Scientist: The target is a metallo-beta-lactamase domain-containing protein from Anaeromicrobium, possibly just one domain of it. The binder is a nanobody, numbered sequentially rather than by an antibody scheme.

Target sequence: MKLKRFVVGSLDTNAYVIYDEDSLKGCIIDPGDNGKVISNFIDQKNILLESIILTHCHYDHIGAVEYLRNKYKSKVYIHELDEDGLISSEINRSKYHNKGIEFKGHIRLKEKDIINVGSINMEVIHTPGHTPGSICLYIKKEKIIFTGDTIFDTDIGRMDLPGGSVRDMAYSLDKLDKRLNNDVTIYPGHDISATMEYVRKHNREFLEYKK

Starting nanobody: QVQLQESGGGLVAAGGSLRLSCAASGNDTSFSVMGWYRQAPGKERELVASIIDDGYANYADSVKGRFTISRDNAKNTVYLAMASLKPEDTAVYYCAAISRGRRSSRRPTESSFDYWGQGTQVTVSS

Co-folded model of the target and the binder:
């Protein structure tokens, strides 16, 4: 498995391209912006971009979805509790940033769904709190998890935007704490990666908010 | 340069009401978050209420149902309507704001706020 991180847009969102080296089947997680730069890499590596997977509906994670979907005919996946954000610039917050991002034609995800990318198996873990449909994408064999805006190296996602929930976040953090060994590396929606060992030692909010 | 000016504090009897105002002035008053903090004598400063740029509001559990935060964009002013006041609401109340150009997905903490008012005293007598 290969992983390429792109820092995109004005909020420095992490877009992750993942592909199977043998089949060249790939996906992208949270293509927030810079569709041309991302597509140049995909084309250079001859990646078969089958899937666009969204950790949540906020505008800075979805801004290049239509560009990439139209070019590669990729399927777009989002959790069902965030799907309304794709058709509402108010819910995805793009309305408040002079961006009118709205589109249709997605596939619904739920807790424990598996997305296959060649030989790579990604498990959907529903982690509401930042948004009602926030998810993490867990690749157990590789000991990595894409956490979107749920957990970061030293803090957690904000819960003060519409749809945010302190109660949901607390349960989600407890779920992740029970599922993830210390050697699992988180790949968040913004900023740097960290091991779960680092998170447990240095993320005070993770320790304080989990049930 | 941005300035926040609180008003409306004072002495009130328990069960009474007050309305705090915070007027923003300067060359950029389109904040992403505005809020009210309070600090009682000998206590840490705590968030009371916050409001984002579209008017969505959040409240501390201790004030939920009694306090209402609101925002008047035309006047660049945020308000805190306080009802059913209790002696434990006695504190200095501070207006605070996060710059619009500074948006983050990380949870805002006290250190996330770029601008602070000088505070207004609220005293609730028994």
């Amino acid at each position: 498995m290969k992983l390429k991180r792109f820092v995109v847009g004005s909020l420095d969102t992490n877009a992750y391209v993942i592909y199977d080296e043998d089949s060249l089947k790939g996906c992208i997680i949270d293509p927030g912006d810079n569709g041309k730069v991302i597509s140049n890499f995909i084309d250079q590596k001859n990646i078969l971009l089958e899937s666009i997977i969204l950790t949540h509906c906020h505008y800075d994670h979805i801004g290049a979805v239509e560009y990439l979907r139209n070019k590669y005919k990729s399927k777009v996946y989002i959790h069902e509790l965030d799907e309304d954000g794709l058709i509402s610039s108010e819910i995805n917050r793009s309305k408040y940033h002079n961006k009118g991002i709205e589109f249709k034609g997605h596939i619904r995800l739920k807790e424990k769904d598996i997305i296959n990318v060649g030989s790579i198996n990604m498990e959907v873990i529903h982690t509401p709190g930042h948004t009602p449909g926030s998810i993490c994408l867990y690749i157990k064999k590789e000991k990595i998890i894409f956490t979107g805006d749920t957990i970061f190296d030293t803090d957690i996602g904000r819960m003060d935007l519409p749809g945010g929930s302190v109660r949901d976040m607390a349960y989600s953090l407890d779920k992740l704490d029970k599922r993830l060994n210390n050697d699992v590396t988180i790949y968040p929606g913004h900023d740097i990666s960290a091991t779960m060992e680092y998170v447990r030692k240095h993320n005070r909010e993770f320790l304080e908010y989990k049930k | 340069q941005v300035q926040l000016q609180e008003s409306g504090g004072g002495l009130v009897a328990a069960g009474g009401s007050l309305r705090l105002s915070c007027a923003a002035s300067g060359n950029d008053t389109s904040f992403s978050v505005m809020g009210w903090y309070r600090q009682a004598p000998g206590k840490e400063r705590e968030l009371v209420a916050s409001i984002i740029d579209d008017g969505y509001a959040n409240y501390a559990d201790s004030v939920k149902g009694r306090f209402t935060i609101s925002r008047d964009n035309a006047k660049n002013t945020v308000y805190l309507a306080m009802a059913s006041l209790k002696p434990e609401d006695t504190a200095v109340y501070y207006c605070a704001a996060i710059s619009r150009g500074r948006r983050s997905s990380r949870r805002p903490t006290e250190s996330s706020f770029d601008y602070w008012g000088q505070g207004t005293q609220v005293t609730v007598s028994s």

Where do they meet?

Colleague: On a site made mostly of target loops, notably the stretch from Asp149 to Gly163, with Glu205 and Tyr209 in helical structure. The nanobody approaches through CDR2 and CDR3. All structures and outcomes here are computed, and none is confirmed by experiment. Each round makes substitutions in the parent, the best nanobody so far, and is compared with it.

Scientist: The first round changes Asp54 to Gln and Ser104 to Pro. In CDR2, Asp54 forms a salt bridge with target Arg93 and rests against Tyr96. In CDR3, the Ser104 backbone hydrogen-bonds to target Arg158. What happens?

Colleague: The pair is predicted to destabilize the complex greatly, leaving no reliable pose. Glutamine removes a charge and proline restricts the backbone, but their effects can't be separated.

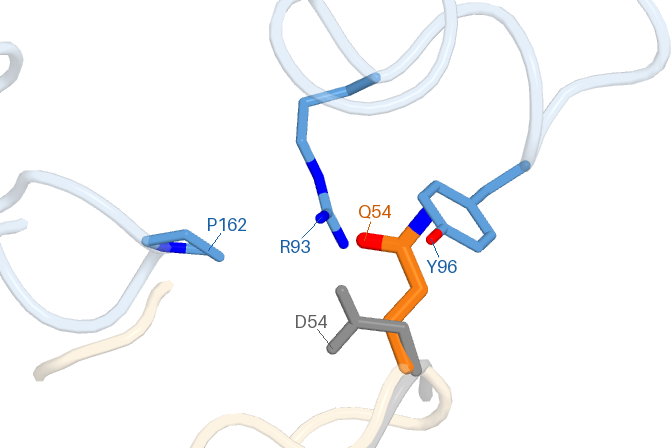
Asp54 to Gln, overlaid on the parent's pose near target Arg93 and Tyr96, with the old side chain gray, the new one orange and target residues blue. Here and below, any dashes link polar atoms that lie close in one sampled model; the text follows the consensus of the predictions, so the two can differ.

Scientist: What about Thr29 to Val, Asp54 to Glu and Pro108 to Ile? Thr29, in CDR1, has no consistent contact, Asp54 pairs with target Arg93, and Pro108, in CDR3, grazes target Arg158 and Asp160.

Colleague: This variant outperforms in silico and becomes the parent. Glu54 preserves the aspartate's contacts, Val29 stays unengaged, and Ile108 lies against target Arg158. That added packing may help, though it isn't tested alone.

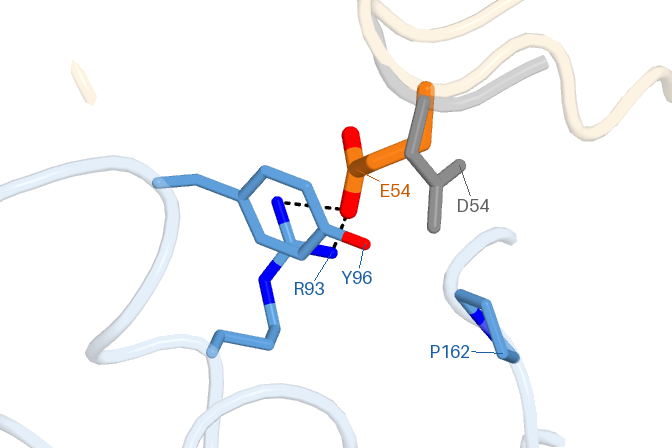
Asp54 to Glu, beside target Arg93 and Tyr96.

Scientist: Next come Ile52 to Tyr in CDR2, with Arg100 to Leu and Arg103 to Lys in CDR3. Ile52 sits against target Leu161, Arg100 has no stable partner in this parent, and Arg103 brushes target Leu11.

Colleague: It comes out far behind in the prediction, without a credible pose. Tyrosine may be too bulky beside target Leu161, but the other substitutions could contribute.

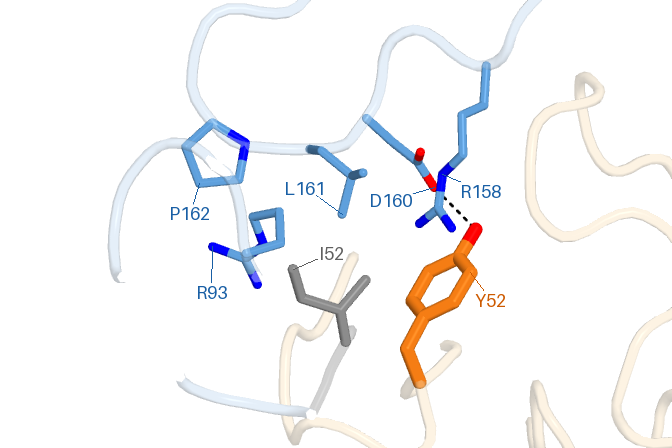
Ile52 to Tyr, near target Asp160, Leu161 and Pro162.

Scientist: And Ser105 to Val alone? This CDR3 serine nestles against target Asp149 and His190 and hydrogen-bonds to both, while its backbone pairs with that of target Arg158.

Colleague: That is computed to be highly unfavorable, and the pose becomes uncertain. Valine lacks the hydroxyl and branches right next to the backbone, so either lost hydrogen bonds or crowding could be responsible.

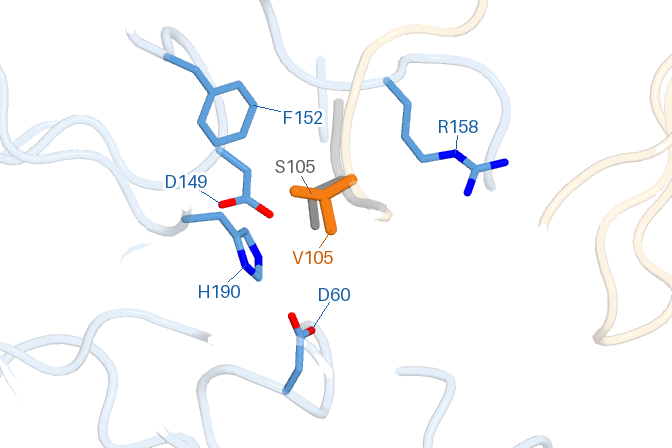
Ser105 to Val, near target Asp149, Arg158 and His190.

Scientist: Take Ile52 to Glu, Ser104 to Asp and Ile108 to Met. Ile52 contacts target Leu161, and the other two engage target Arg158.

Colleague: The variant is far inferior by the score, with no dependable placement. A carboxylate is a poor partner for leucine, which is one plausible cause among three substitutions.

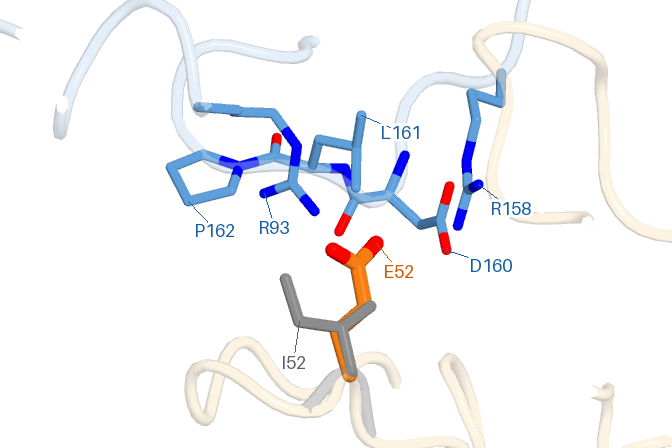
Ile52 to Glu, overlaid on the parent's pose near target Leu161 and Pro162.

Scientist: How about Glu54 to Asp, Arg100 to Leu and Ser105 to Gly? Glu54 bridges to target Arg93, Arg100 is unengaged, and Ser105 bonds to target Asp149, His190 and Arg158.

Colleague: It comes out about level in the prediction, so the parent stays. Asp54 keeps the bridge and adds target His97, Leu100 skims target Leu11, and Gly105 retains just the backbone bond to target Arg158. Nearby, binder Ser104 shifts from target Arg158 to Leu11, binder Arg103 gains a salt bridge to target Asp155, and binder Tyr56 leaves target Asp160. The serine hydroxyl looks dispensable here, which points toward crowding as valine's problem.

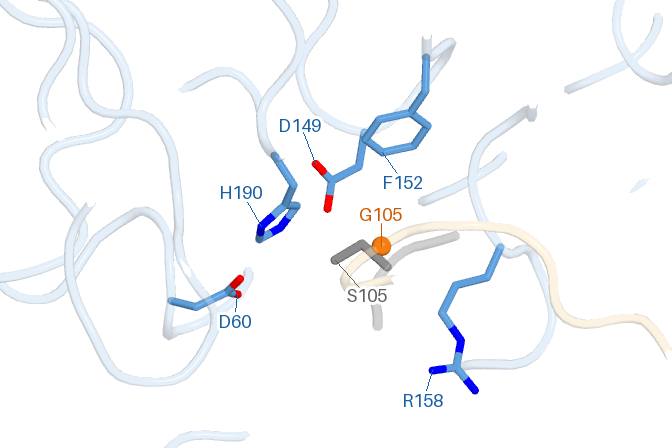
Ser105 to Gly, near target Asp149, Arg158 and His190.

Scientist: Now Asn58 to Tyr, Arg103 to Lys and Arg106 to Ile. Asn58, in CDR2, hydrogen-bonds to the backbone of target Asp160, and Arg103 grazes target Leu11. Arg106, in CDR3, lies against target Phe152 and forms salt bridges with Asp153, Asp155 and Asp191.

Colleague: It underperforms badly in silico and yields no trustworthy pose. Taking the positive charge from that acidic cluster seems costly, although losing the asparagine's bond could also matter.

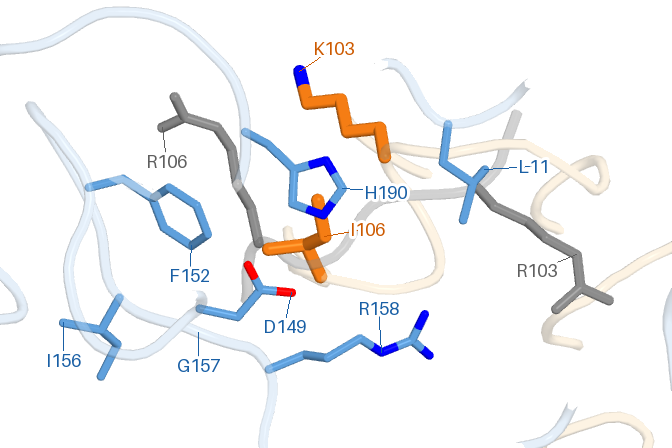
Arg106 to Ile and Arg103 to Lys, overlaid on the parent's pose near target Leu11, Phe152 and Arg158.

Scientist: What of Tyr56 to His, Ile108 to Thr and Thr109 to Val? Tyr56, in CDR2, covers target Asp160, Leu161 and Pro162. Ile108 leans on target Arg158, and Thr109 just reaches target Glu205.

Colleague: Together they are predicted to destabilize the complex severely, and no convincing pose emerges. Histidine and threonine offer less nonpolar surface than the residues they replace, perhaps weakening both patches.

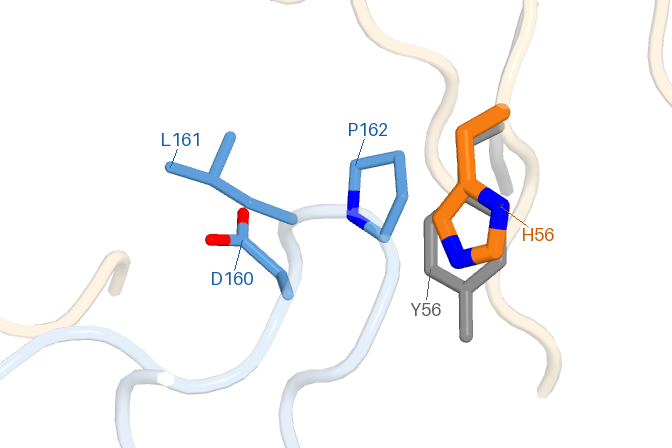
Tyr56 to His, beside target Asp160, Leu161 and Pro162.

Scientist: Then Arg106 to Ser by itself, at the position facing the target's aspartates and Phe152?

Colleague: It is far inferior by the score, with the pose unresolved. This isolates the arginine's importance. Serine presumably has neither the reach nor the charge to serve that cluster.

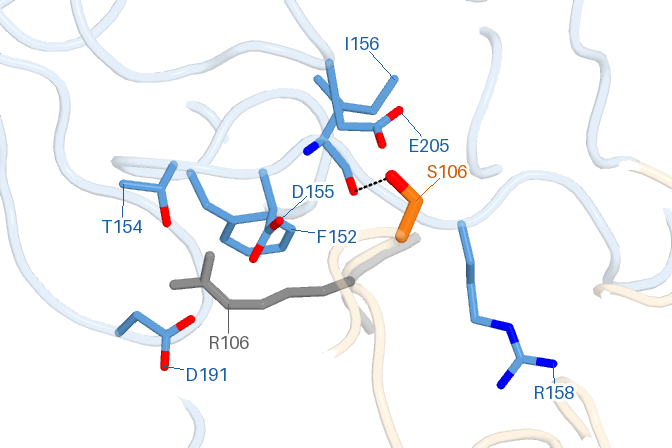
Arg106 to Ser, near target Phe152, Asp155 and Asp191.

Scientist: Consider Ile52 to Val with Glu54 to Asp. The old residues contact target Leu161, and target Arg93 and Tyr96, respectively.

Colleague: The pair comes out behind in the prediction. Both new residues keep the same partners, so the contacts don't explain the drop. Shorter side chains may simply fit less snugly.

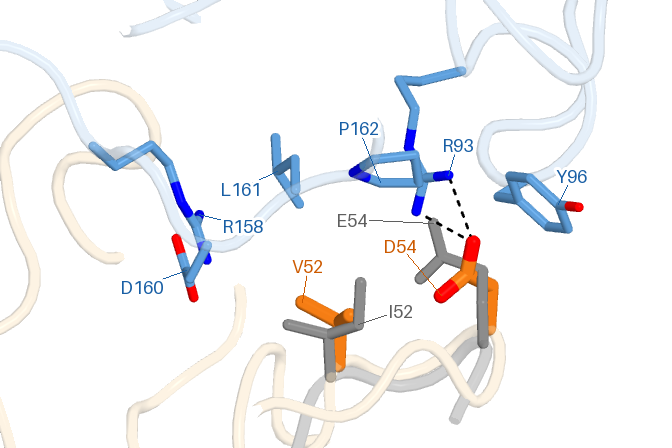
Ile52 to Val and Glu54 to Asp, near target Arg93, Tyr96 and Leu161.

Scientist: And Arg107 to His? This CDR3 arginine pairs backbones with target Ile156 and lies against Ile156, Met159, Glu205 and Tyr209. It also makes a salt bridge to target Glu205 and a hydrogen bond to Tyr209.

Colleague: That is computed to be favorable, giving a new parent. His107 keeps the backbone bond and the packing, trades the salt bridge for a hydrogen bond to target Glu205, and drops the bond to Tyr209. Binder Ser105 also loses its bonds to target Asp149 and His190. With polar contacts lost, the gain has no obvious explanation, though a compact ring may suit this partly nonpolar spot.

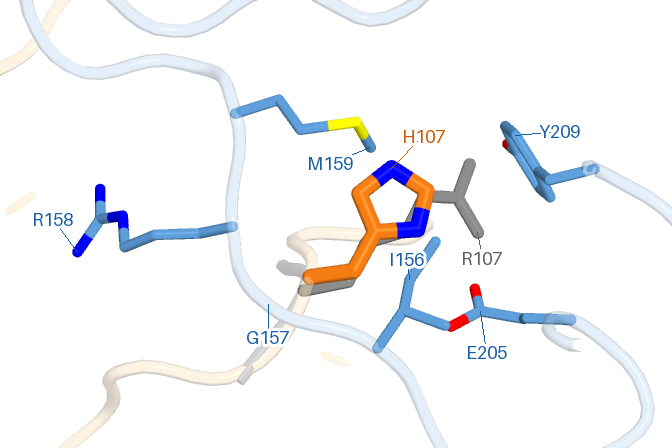
Arg107 to His, among target Ile156, Met159, Glu205 and Tyr209.

Scientist: What does Ser105 to Val do in this parent, where the serine holds only its backbone bond to target Arg158?

Colleague: It again underperforms heavily in silico, with no reliable pose. There are no hydroxyl bonds to lose now, which strengthens the inference that valine is too bulky.

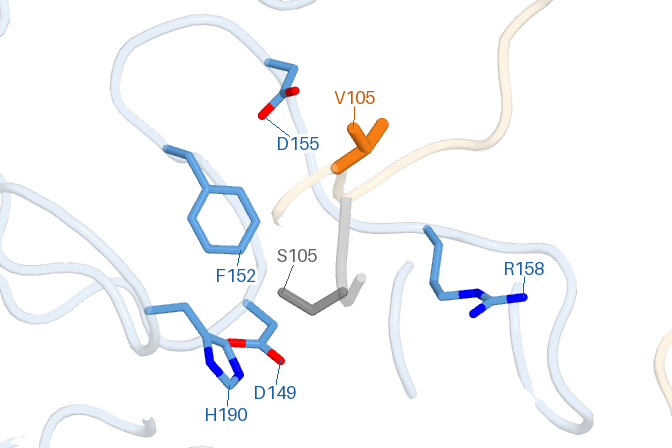
Ser105 to Val, overlaid on the parent's pose near target Asp149, Arg158 and His190.

Scientist: Next are Glu54 to Gly, Gly101 to Lys and Phe113 to Tyr. Glu54 engages target Arg93 and Tyr96, while the other two, in CDR3, have no lasting contact.

Colleague: The set is predicted to stabilize the complex and is carried forward. Gly54 only grazes target Tyr96, but its neighbor Asp53 now rests on that ring and makes a backbone hydrogen bond to target Arg93. Glycine may let CDR2 settle differently. Lys101 and Tyr113 remain unengaged, though indirect effects can't be excluded.

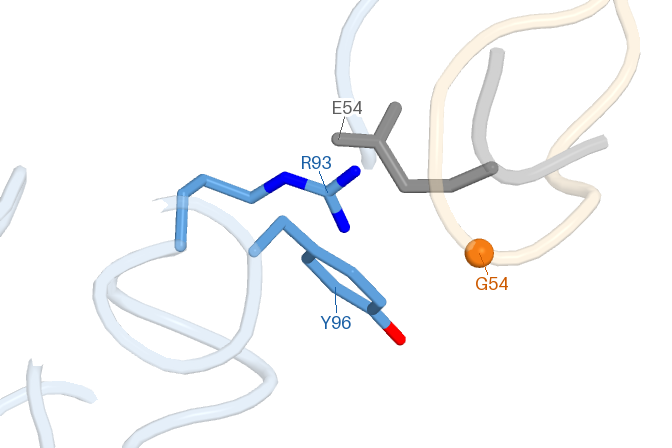
Glu54 to Gly, beside target Arg93 and Tyr96.

Scientist: How do Tyr56 to Gly, Arg103 to His and Ile108 to Val fare? The old residues lie against target Leu161 and Pro162, Leu11, and Arg158, respectively.

Colleague: They come out far behind in the prediction. Gly56 has no consistent partner, His103 merely brushes target Arg158, and Val108 skims target Arg158 and Asp160. Binder Asn58 also lets go of target Asp160, and binder Asp53 of target Tyr96. Removing the tyrosine ring may loosen CDR2, but packing thins at all three positions.

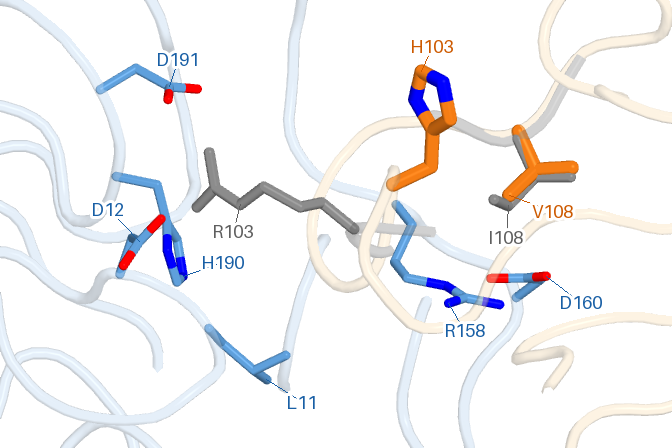
Arg103 to His and Ile108 to Val, near target Leu11, Arg158 and Asp160.

Scientist: What about Arg103 to Ile and Ser105 to Ala? Arg103 rests on target Leu11, while Ser105 touches target Asp149 and pairs backbones with Arg158.

Colleague: This variant is superior by the score and becomes the parent. Ile103 contacts target Leu11 and His97. Ala105 fits against target Asp149 and His190, keeping the backbone bond. A nonpolar partner for leucine and a small methyl in a tight space could each contribute.

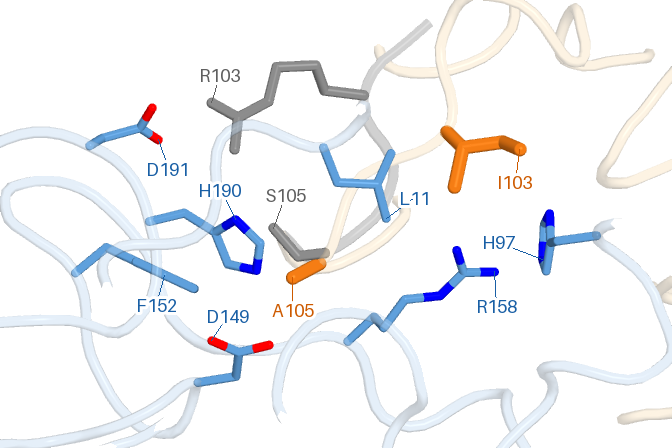
Ser105 to Ala and Arg103 to Ile, near target Leu11, His97, Asp149 and His190.

Scientist: And Ile52 to Ala, where isoleucine sits against target Leu161?

Colleague: That is computed to be unfavorable, so the parent stands. Alanine hardly reaches the leucine, suggesting that the larger side chain supplies useful hydrophobic contact.

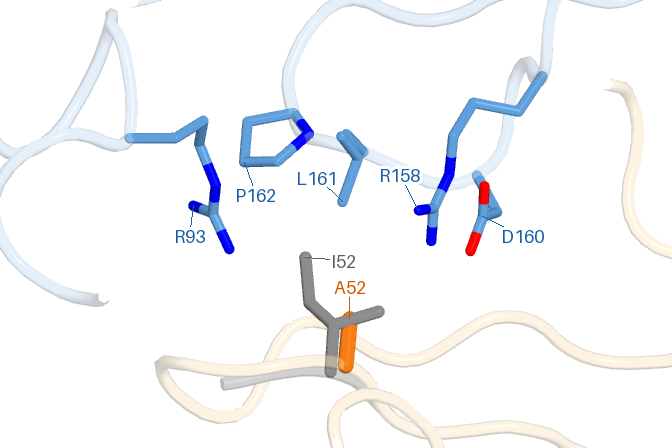
Ile52 to Ala, near target Asp160, Leu161 and Pro162.

Scientist: Which design is best overall?

Colleague: The one carrying Val29, Gly54, Lys101, Ile103, Ala105, His107, Ile108 and Tyr113. It far outperforms the starting nanobody in silico, with a confidently predicted interface.

Final nanobody: QVQLQESGGGLVAAGGSLRLSCAASGNDVSFSVMGWYRQAPGKERELVASIIDGGYANYADSVKGRFTISRDNAKNTVYLAMASLKPEDTAVYYCAAISRKRISARHITESSYDYWGQGTQVTVSS

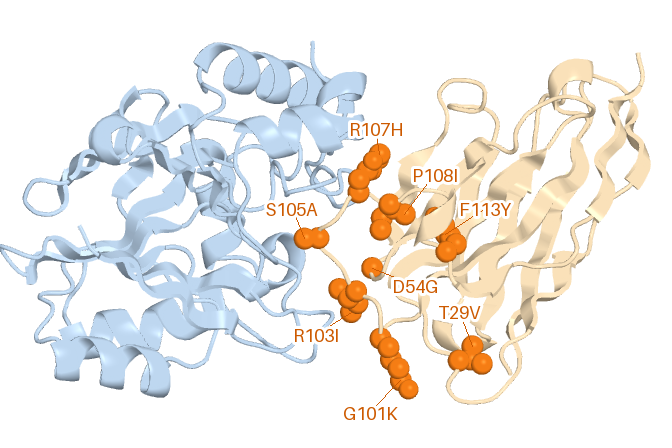
The final complex, with the target pale blue, the binder pale orange and side chains that differ from the start as orange spheres.

Scientist: So what does this target want from a binder?

Colleague: The predictions favor a CDR3 whose backbone bonds to target Ile156 and Arg158, with Arg106 facing the target's Asp153, Asp155 and Asp191. They favor a very small residue at binder position 105, and His107 against target Met159, Glu205 and Tyr209. Binder Ile103 and Ile108 add packing on target Leu11 and Arg158, though neither is tested alone.

In CDR2, they favor Ile52 on target Leu161 and, on evidence from combined substitutions, Tyr56 over target Leu161 and Pro162 and Asn58 bonded to target Asp160. The salt bridge from binder position 54 appears optional.

The clearest things to avoid in the binder are valine at 105, losing the arginine at 106 and shrinking Ile52. Bulky or charged residues at 52, and proline or aspartate at 104, are also suspect, but appear only alongside other substitutions.